The surface this nanobody has to cover is a patch of helix, strand and loop on diadenosine tetraphosphate (Ap4A) HIT family hydrolase, from Actinomycetes. The patch mixes charged and hydrophobic side chains.

Target sequence: MRYPKAVTSRPTPHSGCLFCRPDDPESNEVLVEGDLVYVRRDNYPAAKGHVEVVPLRHVESYFDLTPEEAAETHELVKKARRMLDEEFHPDGYTIGINEGRAAGRTVDHVHIHLIPRYTGDVADPRGGVRHVLPGTDPDRWGA

Starting nanobody: EVQLVESGGGVVQPGGSLRLSCVASRITYRLYVMAWYRQTPGNQRDWLATIFLSGRARYADSVKGRFTVSRDNAKNTVYLQMNSLRPEDTALYYCRDSFGNYWGQGTLVTVSS

The predicted pose of the binder on its target:
Amino acid sequence: MRYPKAVTSRPTPHSGCLFCRPDDPESNEVLVEGDLVYVRRDNYPAAKGHVEVVPLRHVESYFDLTPEEAAETHELVKKARRMLDEEFHPDGYTIGINEGRAAGRTVDHVHIHLIPRYTGDVADPRGGVRHVLPGTDPDRWGA
Amino acid sequence: EVQLVESGGGVVQPGGSLRLSCVASRITYRLYVMAWYRQTPGNQRDWLATIFLSGRARYADSVKGRFTVSRDNAKNTVYLQMNSLRPEDTALYYCRDSFGNYWGQGTLVTVSS
């Protein structure tokens, strides 16, 4: 009679969540593995070098990250930026989180977007993240 | 652009071993994530193993326990040690820089009696 193997401490995958399966190369191209957080290539990149920083635990809200997860998230955003600087030499970054469906989240697992930006990638980049909603007019800010 | 050159392929009998090498050149960034894939005629490339800059590795279930990936960062070289080879391991083997998304040209492994 065989004893069952000890249960591992890895987080339990949430069914249907691609972010819960960093070990599945069909779902995830992992670039950095941390203790609690990892970096993956975006499957539908908005720009060359677009990556996401993602907790290993299935957690839906950025505001429910543990202090340790939040600290490592920050460290991995910085590490990913250095890696992207080396390869792609971007002129800037847009960094953001879509918290909740009203903000456009389609997968209910926290993921921080790190989007490299290149001079000329849009005609007028002023306003930045404000353009997620219509009506941003940077020319009016001096008024 | 990173250039990758695989070597060490050849013909072996079932149960045999081969060690593949992948030498990287023209490097402008660190080789953060390196991987091995293989391809049989008429099929897509299958992922086999990934090795991170730290030396930590992951393996596909089909090769776990038989294949070992390793790296020598001073030589910009990644290795695939293949043991207990089977006829179904016959394929063209590719090295990939997964971070920069560059591929080598491949090295052929044939396992037949």
């Amino acid at each position: 009679m065989r004893y069952p193997k000890a249960v591992t401490s890895r987080p339990t995958p949430h069914s249907g969540c691609l972010f819960c399966r960093p070990d599945d190369p069909e779902s995830n191209e992992v670039l950095v593995e941390g203790d609690l957080v990892y970096v993956r290539r975006d499957n539908y990149p908005a720009a060359k070098g677009h990556v996401e920083v993602v907790p290993l635990r299935h957690v839906e809200s950025y505001f429910d990250l543990t202090p340790e997860e939040a600290a490592e998230t920050h460290e991995l955003v910085k590490k990913a930026r250095r890696m992207l600087d080396e390869e792609f030499h971007p002129d800037g970054y847009t960094i953001g989180i879509n918290e909740g469906r009203a903000a456009g989240r389609t997968v209910d697992h926290v993921h921080i977007h790190l989007i490299p930006r290149y001079t000329g990638d849009v005609a007028d980049p002023r306003g930045g993240v404000r353009h997620v909603l219509p009506g941003t007019d940077p020319d009016r800010w001096g008024a | 652009e990173v250039q990758l050159v695989e070597s060490g392929g050849g013909v072996v009998q079932p149960g045999g071993s081969l060690r593949l090498s992948c030498v990287a050149s023209r490097i402008t960034y660190r080789l953060y994530v390196m991987a091995w894939y293989r391809q049989t005629p008429g099929n897509q490339r299958d992922w086999l193993a990934t090795i991170f800059l730290s030396g930590r590795a992951r393996y596909a279930d089909s090769v776990k326990g038989r294949f070992t990936v390793s790296r020598d960062n001073a030589k910009n070289t990644v290795y695939l040690q293949m043991n207990s080879l089977r006829p179904e391991d016959t394929a063209l083997y590719y090295c990939r820089d997964s971070f920069g998304n560059y591929w080598g040209q491949g090295t052929l492994v044939t396992v037949s009696s």

Numbering runs sequentially along each chain, without an antibody scheme. Nothing here is measured: every structure and outcome is a computed prediction. Each mutant is built on the current lead, the best design so far.

Q: The starting nanobody has no reliable placement, so its Val33 (CDR1) and Phe52 (CDR2) have no known partners. Judge the p.Val33Lys, p.Phe52Pro mutant: does binding drop?

A: Yes, predicted binding drops, and the start remains the lead. The mutant is not reliably placed either, so contacts cannot explain why.

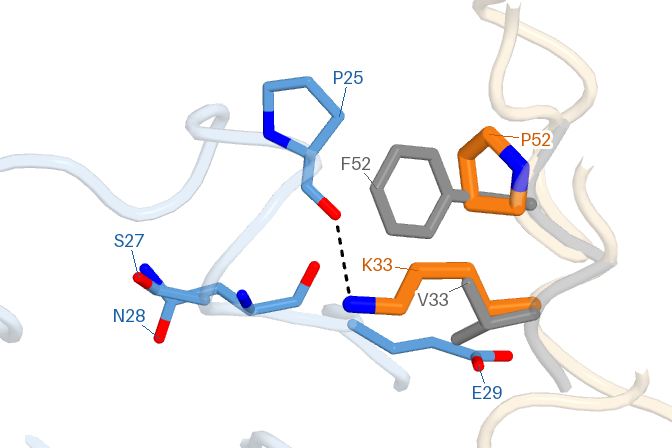
Edits p.Val33Lys and p.Phe52Pro near target Pro25 and Glu29, with the old binder overlaid on the new pose (old side chains gray, new orange, target blue). Here and below, any dashes link polar atoms that lie close in one sampled model; only those that persist from model to model count as bonds in the text.

Q: Binder Arg58 (CDR2) and Phe99 (CDR3) likewise lack assignable contacts. Is p.Arg58Tyr with p.Phe99Leu bad news for binding?

A: No, good news: predicted binding rises greatly, and both edits are kept. Tyr58 lies against target Met1, Arg2 and Glu33, hydrogen bonding to the last. Leu99 nestles among target Leu31, Met83 and Glu87. A polar anchor and a hydrophobic one plausibly settle the binder, though their shares cannot be separated.

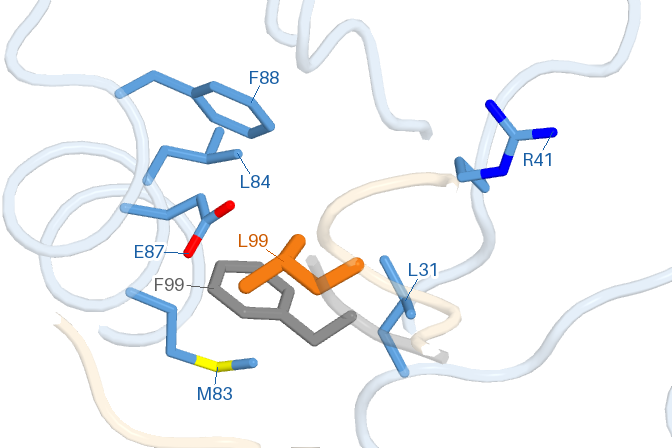
Edit p.Phe99Leu among target Leu31, Met83, Glu87 and Phe88.

Q: In CDR3, Ser98 touches target Glu29 and hydrogen bonds to it. Does p.Ser98Tyr reduce affinity?

A: Yes, modelled affinity falls sharply, and the binder loses its defined position. A large ring replacing a small hydrogen bond donor seems hard to accommodate with the loop's present sequence.

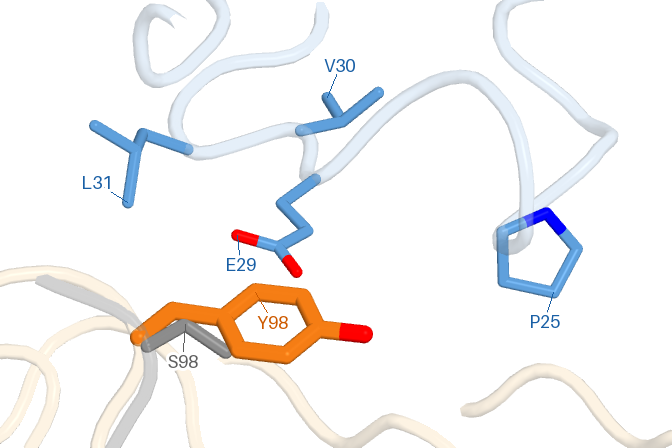
Edit p.Ser98Tyr beside target Glu29, Val30 and Leu31.

Q: Arg30 (CDR1) meets target Glu86 through a salt bridge and a backbone hydrogen bond. Arg96 (CDR3) pairs with target Glu29, close to the like charge of target Arg41. Does p.Arg30Asp with p.Arg96Gln hold the target more firmly than the current lead?

A: No, far less firmly by prediction, and no dependable pose remains. Losing the salt bridges and setting acid against acid probably outweighs any relief near Arg41.

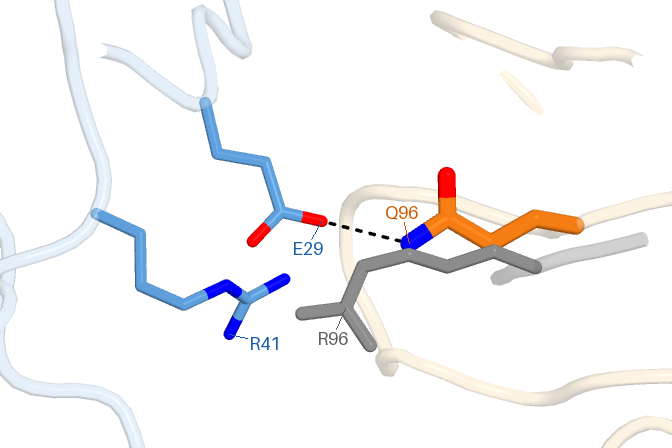
Edit p.Arg96Gln with target Glu29 and Arg41.

Q: The lead keeps Arg30 on target Glu86, while its Asn101 (CDR3) rests against target Arg41. Does p.Arg30Gly with p.Asn101His reduce binding?

A: Yes, computed binding is much reduced, and the placement becomes uncertain. Glycine gives up the charge pair and histidine adds bulk near Arg41; either could be responsible.

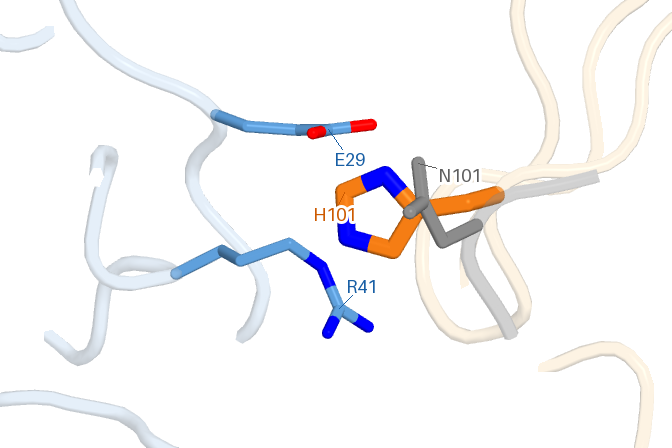
Edit p.Asn101His near target Glu29 and Arg41.

Q: Binder Leu99 sits among target Leu31, Met83 and Glu87. Is p.Leu99Glu worth making?

A: Probably not; binding is predicted to fall steeply, with no clear docking. This lone edit shows that the position matters. A carboxylate is likely unwelcome between hydrophobic side chains and next to another acid.

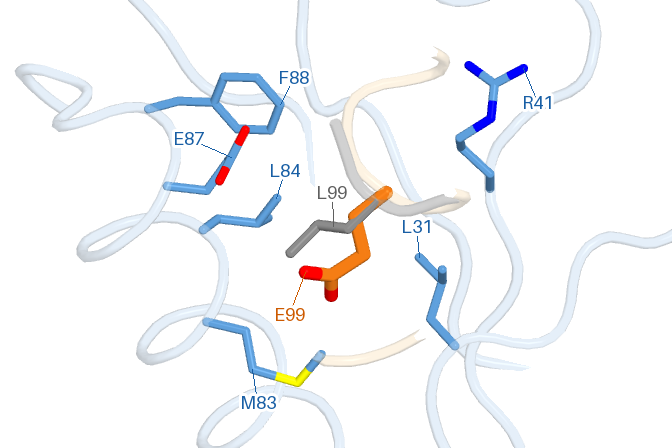
Edit p.Leu99Glu overlaid on the earlier pose, by target Leu31, Met83 and Glu87.

Q: Binder Tyr58 hydrogen bonds to target Glu33, and Ser98 to target Glu29. Judge the p.Tyr58Arg, p.Ser98Leu mutant: does binding drop?

A: Yes, it drops a long way in the model, leaving no trustworthy contacts. Arginine could in principle pair with Glu33, but it may not replace the ring's fit, and leucine cannot offer serine's hydrogen bond.

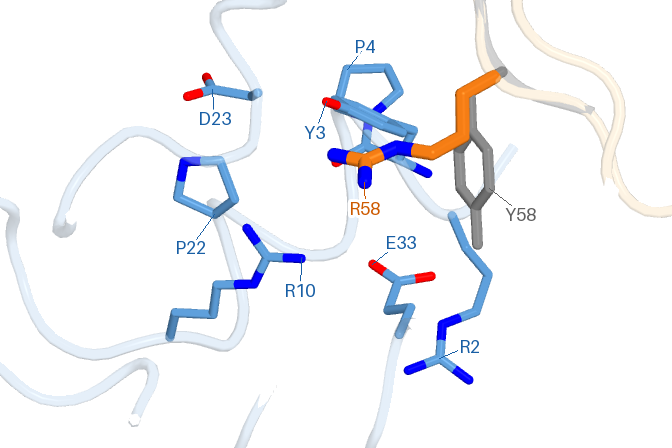
Edit p.Tyr58Arg overlaid on the earlier pose, near target Arg2, Tyr3 and Glu33.

Q: Tyr29 (CDR1) leans on Glu86 and Glu87 of the target's helix, hydrogen bonding to Glu87, while Tyr58 holds target Glu33. Is p.Tyr29Asn with p.Tyr58Glu bad news?

A: Yes, predicted binding suffers badly, and the pose is unresolved. Both rings are gone, and the new glutamate may repel Glu33.

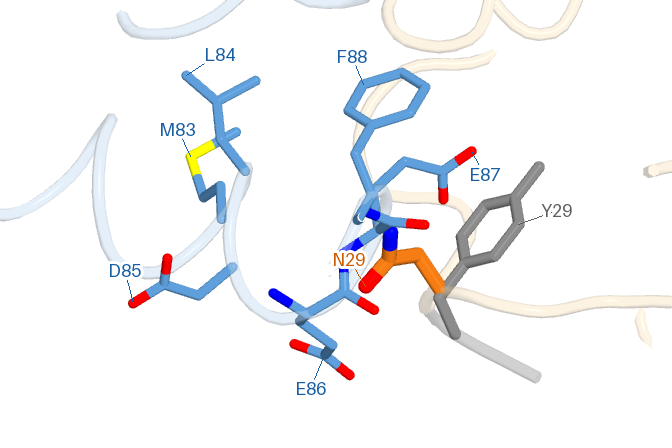
Edit p.Tyr29Asn overlaid on the earlier pose, beside target Glu86 and Glu87.

Q: With Tyr29 on target Glu86 and Glu87, its CDR1 neighbour Tyr32 touches target Met83 and hydrogen bonds to Glu86. Does p.Tyr29Asn with p.Tyr32Met reduce affinity?

A: Yes, expected affinity decreases greatly, and the binder finds no settled position. The tyrosines probably help grip the helix with rings and hydroxyls, though this pair cannot show which matters more.

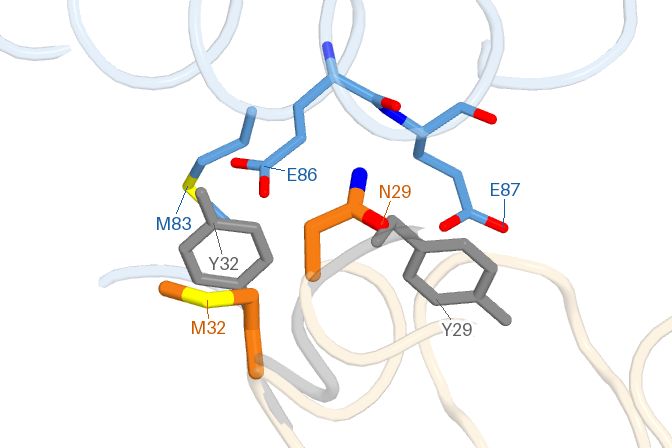
Edits p.Tyr29Asn and p.Tyr32Met overlaid on the earlier pose, by target Met83, Glu86 and Glu87.

Q: Binder Ser98 still bonds to target Glu29, and Asn101 touches target Arg41. Does p.Ser98Tyr with p.Asn101Ala hold the target more firmly than the current lead?

A: Yes, more firmly by prediction, and both edits carry forward. Tyr98 rests on Glu29 without the hydrogen bond, Ala101 keeps contact with Arg41, and binder Arg30 loses its backbone bond to target Glu86. Since p.Ser98Tyr alone does badly, alanine makes the difference in its company. A smaller residue may give the loop room for the ring, though the contacts themselves do not explain the gain.

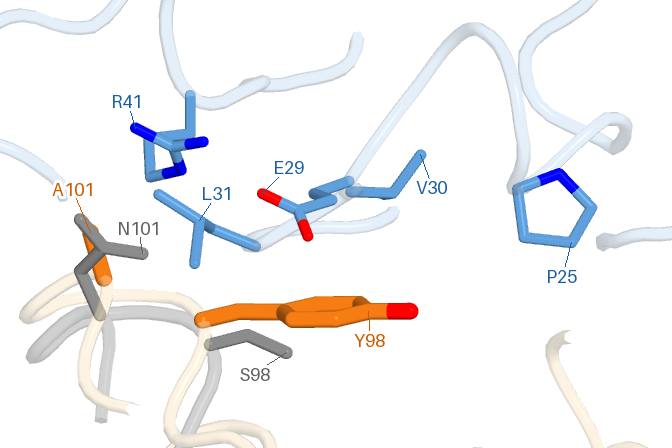
Edits p.Ser98Tyr and p.Asn101Ala with target Glu29 and Arg41.

Q: Binder Tyr29 hydrogen bonds to target Glu87, and Arg56 (CDR2) forms a salt bridge with target Glu33. Does p.Tyr29Phe with p.Arg56Thr reduce binding?

A: Yes, modelled binding is greatly reduced, with no convincing pose. Each edit takes a partner from a target glutamate, and either loss could account for it.

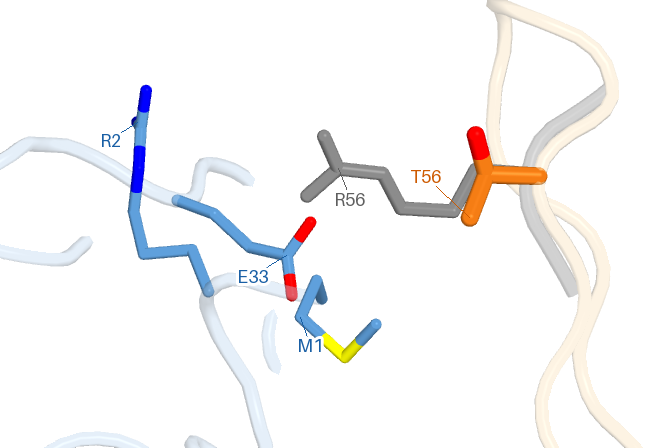
Edit p.Arg56Thr overlaid on the earlier pose, near target Met1, Arg2 and Glu33.

Q: In the current lead, Tyr58 presses against target Glu33 and hydrogen bonds to it. Is p.Tyr58Phe worth making?

A: Probably not; binding is predicted to fall. Phe58 touches target Tyr3 and Glu33, and binder Tyr98 gains a backbone hydrogen bond to target Arg41, but the bond to Glu33 disappears. Only a hydroxyl has been removed, which suggests that its bond is valuable.

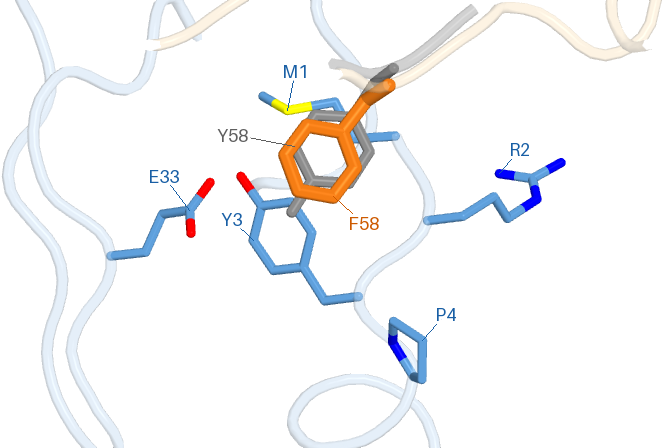
Edit p.Tyr58Phe beside target Tyr3 and Glu33.

Q: Binder Tyr98 lies against target Glu29. Judge the p.Tyr98Met mutant: does binding drop?

A: Yes, computed binding drops. Met98 still touches Glu29 and makes a backbone hydrogen bond to target Arg41, while binder Tyr102 gains a hydrogen bond to target Glu87. However, binder Arg96 and Ala101 no longer fit snugly against Glu29 and Arg41, respectively. The ring may help seat its neighbours.

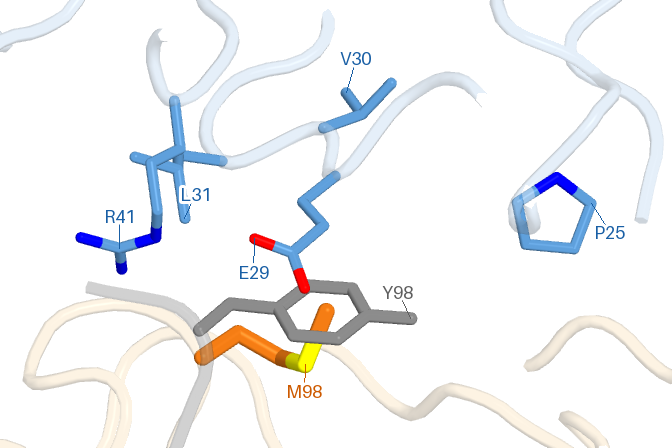
Edit p.Tyr98Met near target Glu29 and Arg41.

Q: Binder Phe52 contacts target Glu33, and Leu99 remains among target Leu31, Met83 and Glu87. Is p.Phe52Thr with p.Leu99Phe bad news?

A: Yes, predicted binding suffers heavily, and no new contacts can be trusted. Phenylalanine may be too bulky for leucine's niche, or threonine too small to replace the CDR2 ring.

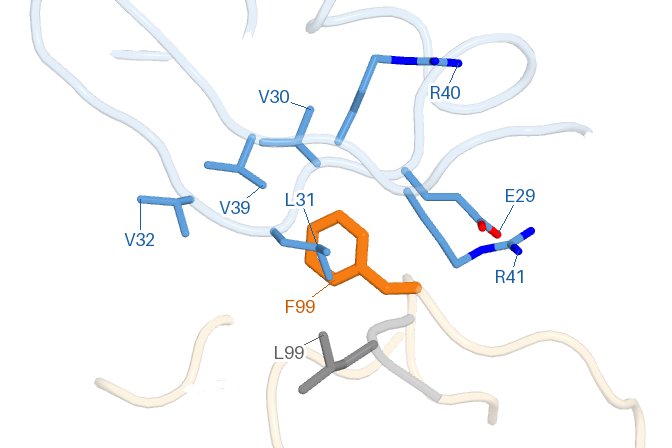
Edit p.Leu99Phe overlaid on the earlier pose, by target Glu29, Leu31 and Arg41.

Q: Binder Tyr32 engages target Met83 and Glu86, and Tyr98 covers target Glu29. Does p.Tyr32Ala with p.Tyr98Trp reduce affinity?

A: Yes, modelled affinity decreases sharply, and the docking is indefinite. Alanine probably leaves a gap at the helix, while tryptophan may crowd CDR3.

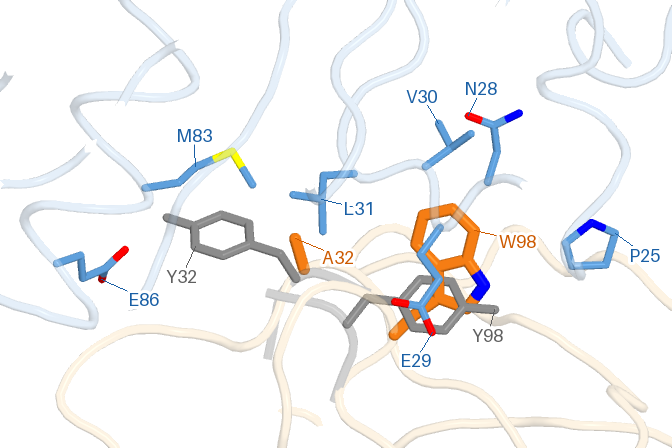
Edits p.Tyr32Ala and p.Tyr98Trp overlaid on the earlier pose, with target Glu29, Met83 and Glu86.

Q: Gly100 (CDR3) makes a backbone hydrogen bond to target Glu87. Does p.Gly100Arg hold the target more firmly than the current lead?

A: Yes, firmer binding is predicted, and the edit is kept. Arg100 trades that bond for a salt bridge and lies along target Glu87 and Phe88. Binder Leu99 now reaches Phe88 too, and Tyr98 gains a backbone hydrogen bond to target Arg41. In CDR1, Tyr29 loses its close fit against target Glu86 and Glu87, as does Tyr32 against Glu86. Arginine's charged tip and long stem appear to repay those losses.

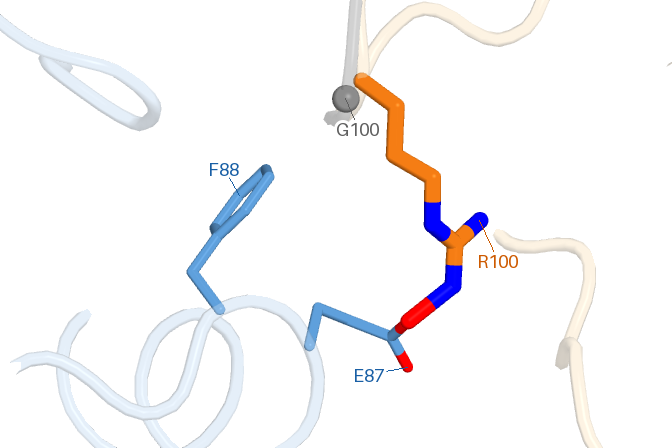
Edit p.Gly100Arg against target Glu87 and Phe88.

That mutant is the best design overall, carrying p.Arg58Tyr, p.Ser98Tyr, p.Phe99Leu, p.Gly100Arg and p.Asn101Ala. It is predicted to bind far better than the start, with moderate confidence in its interface.

Final nanobody: EVQLVESGGGVVQPGGSLRLSCVASRITYRLYVMAWYRQTPGNQRDWLATIFLSGRAYYADSVKGRFTVSRDNAKNTVYLQMNSLRPEDTALYYCRDYLRAYWGQGTLVTVSS

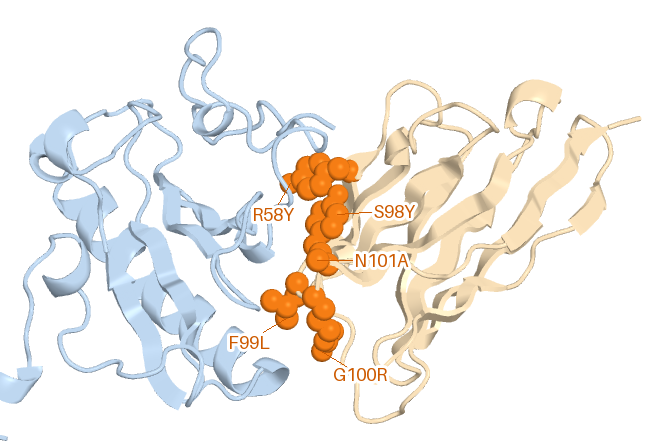
The whole final complex, with the target pale blue, the binder pale orange and side chains that differ from the start as orange spheres.

The predictions favor a binder that places a hydrophobic anchor amid partners for the target's glutamates. The anchor is Leu99, against target Leu31, Met83 and Phe88. Around it, binder arginines at 30, 56, 96 and 100 pair with target Glu86, Glu33, Glu29 and Glu87, respectively. Binder Tyr58 hydrogen bonds to Glu33, and Tyr32 to Glu86 and Glu87. Tyrosine is favored at binder position 98 when a small alanine occupies 101.

Single edits support the choices at 58, 98, 99 and 100, whereas the case for 30, 32, 56, 96 and the ring at 52 rests on paired edits and contacts. The predictions disfavor an acid at 99, losing the hydroxyl at 58, Tyr98 alongside Asn101, and combinations that strip arginines or aromatic rings from the binding face.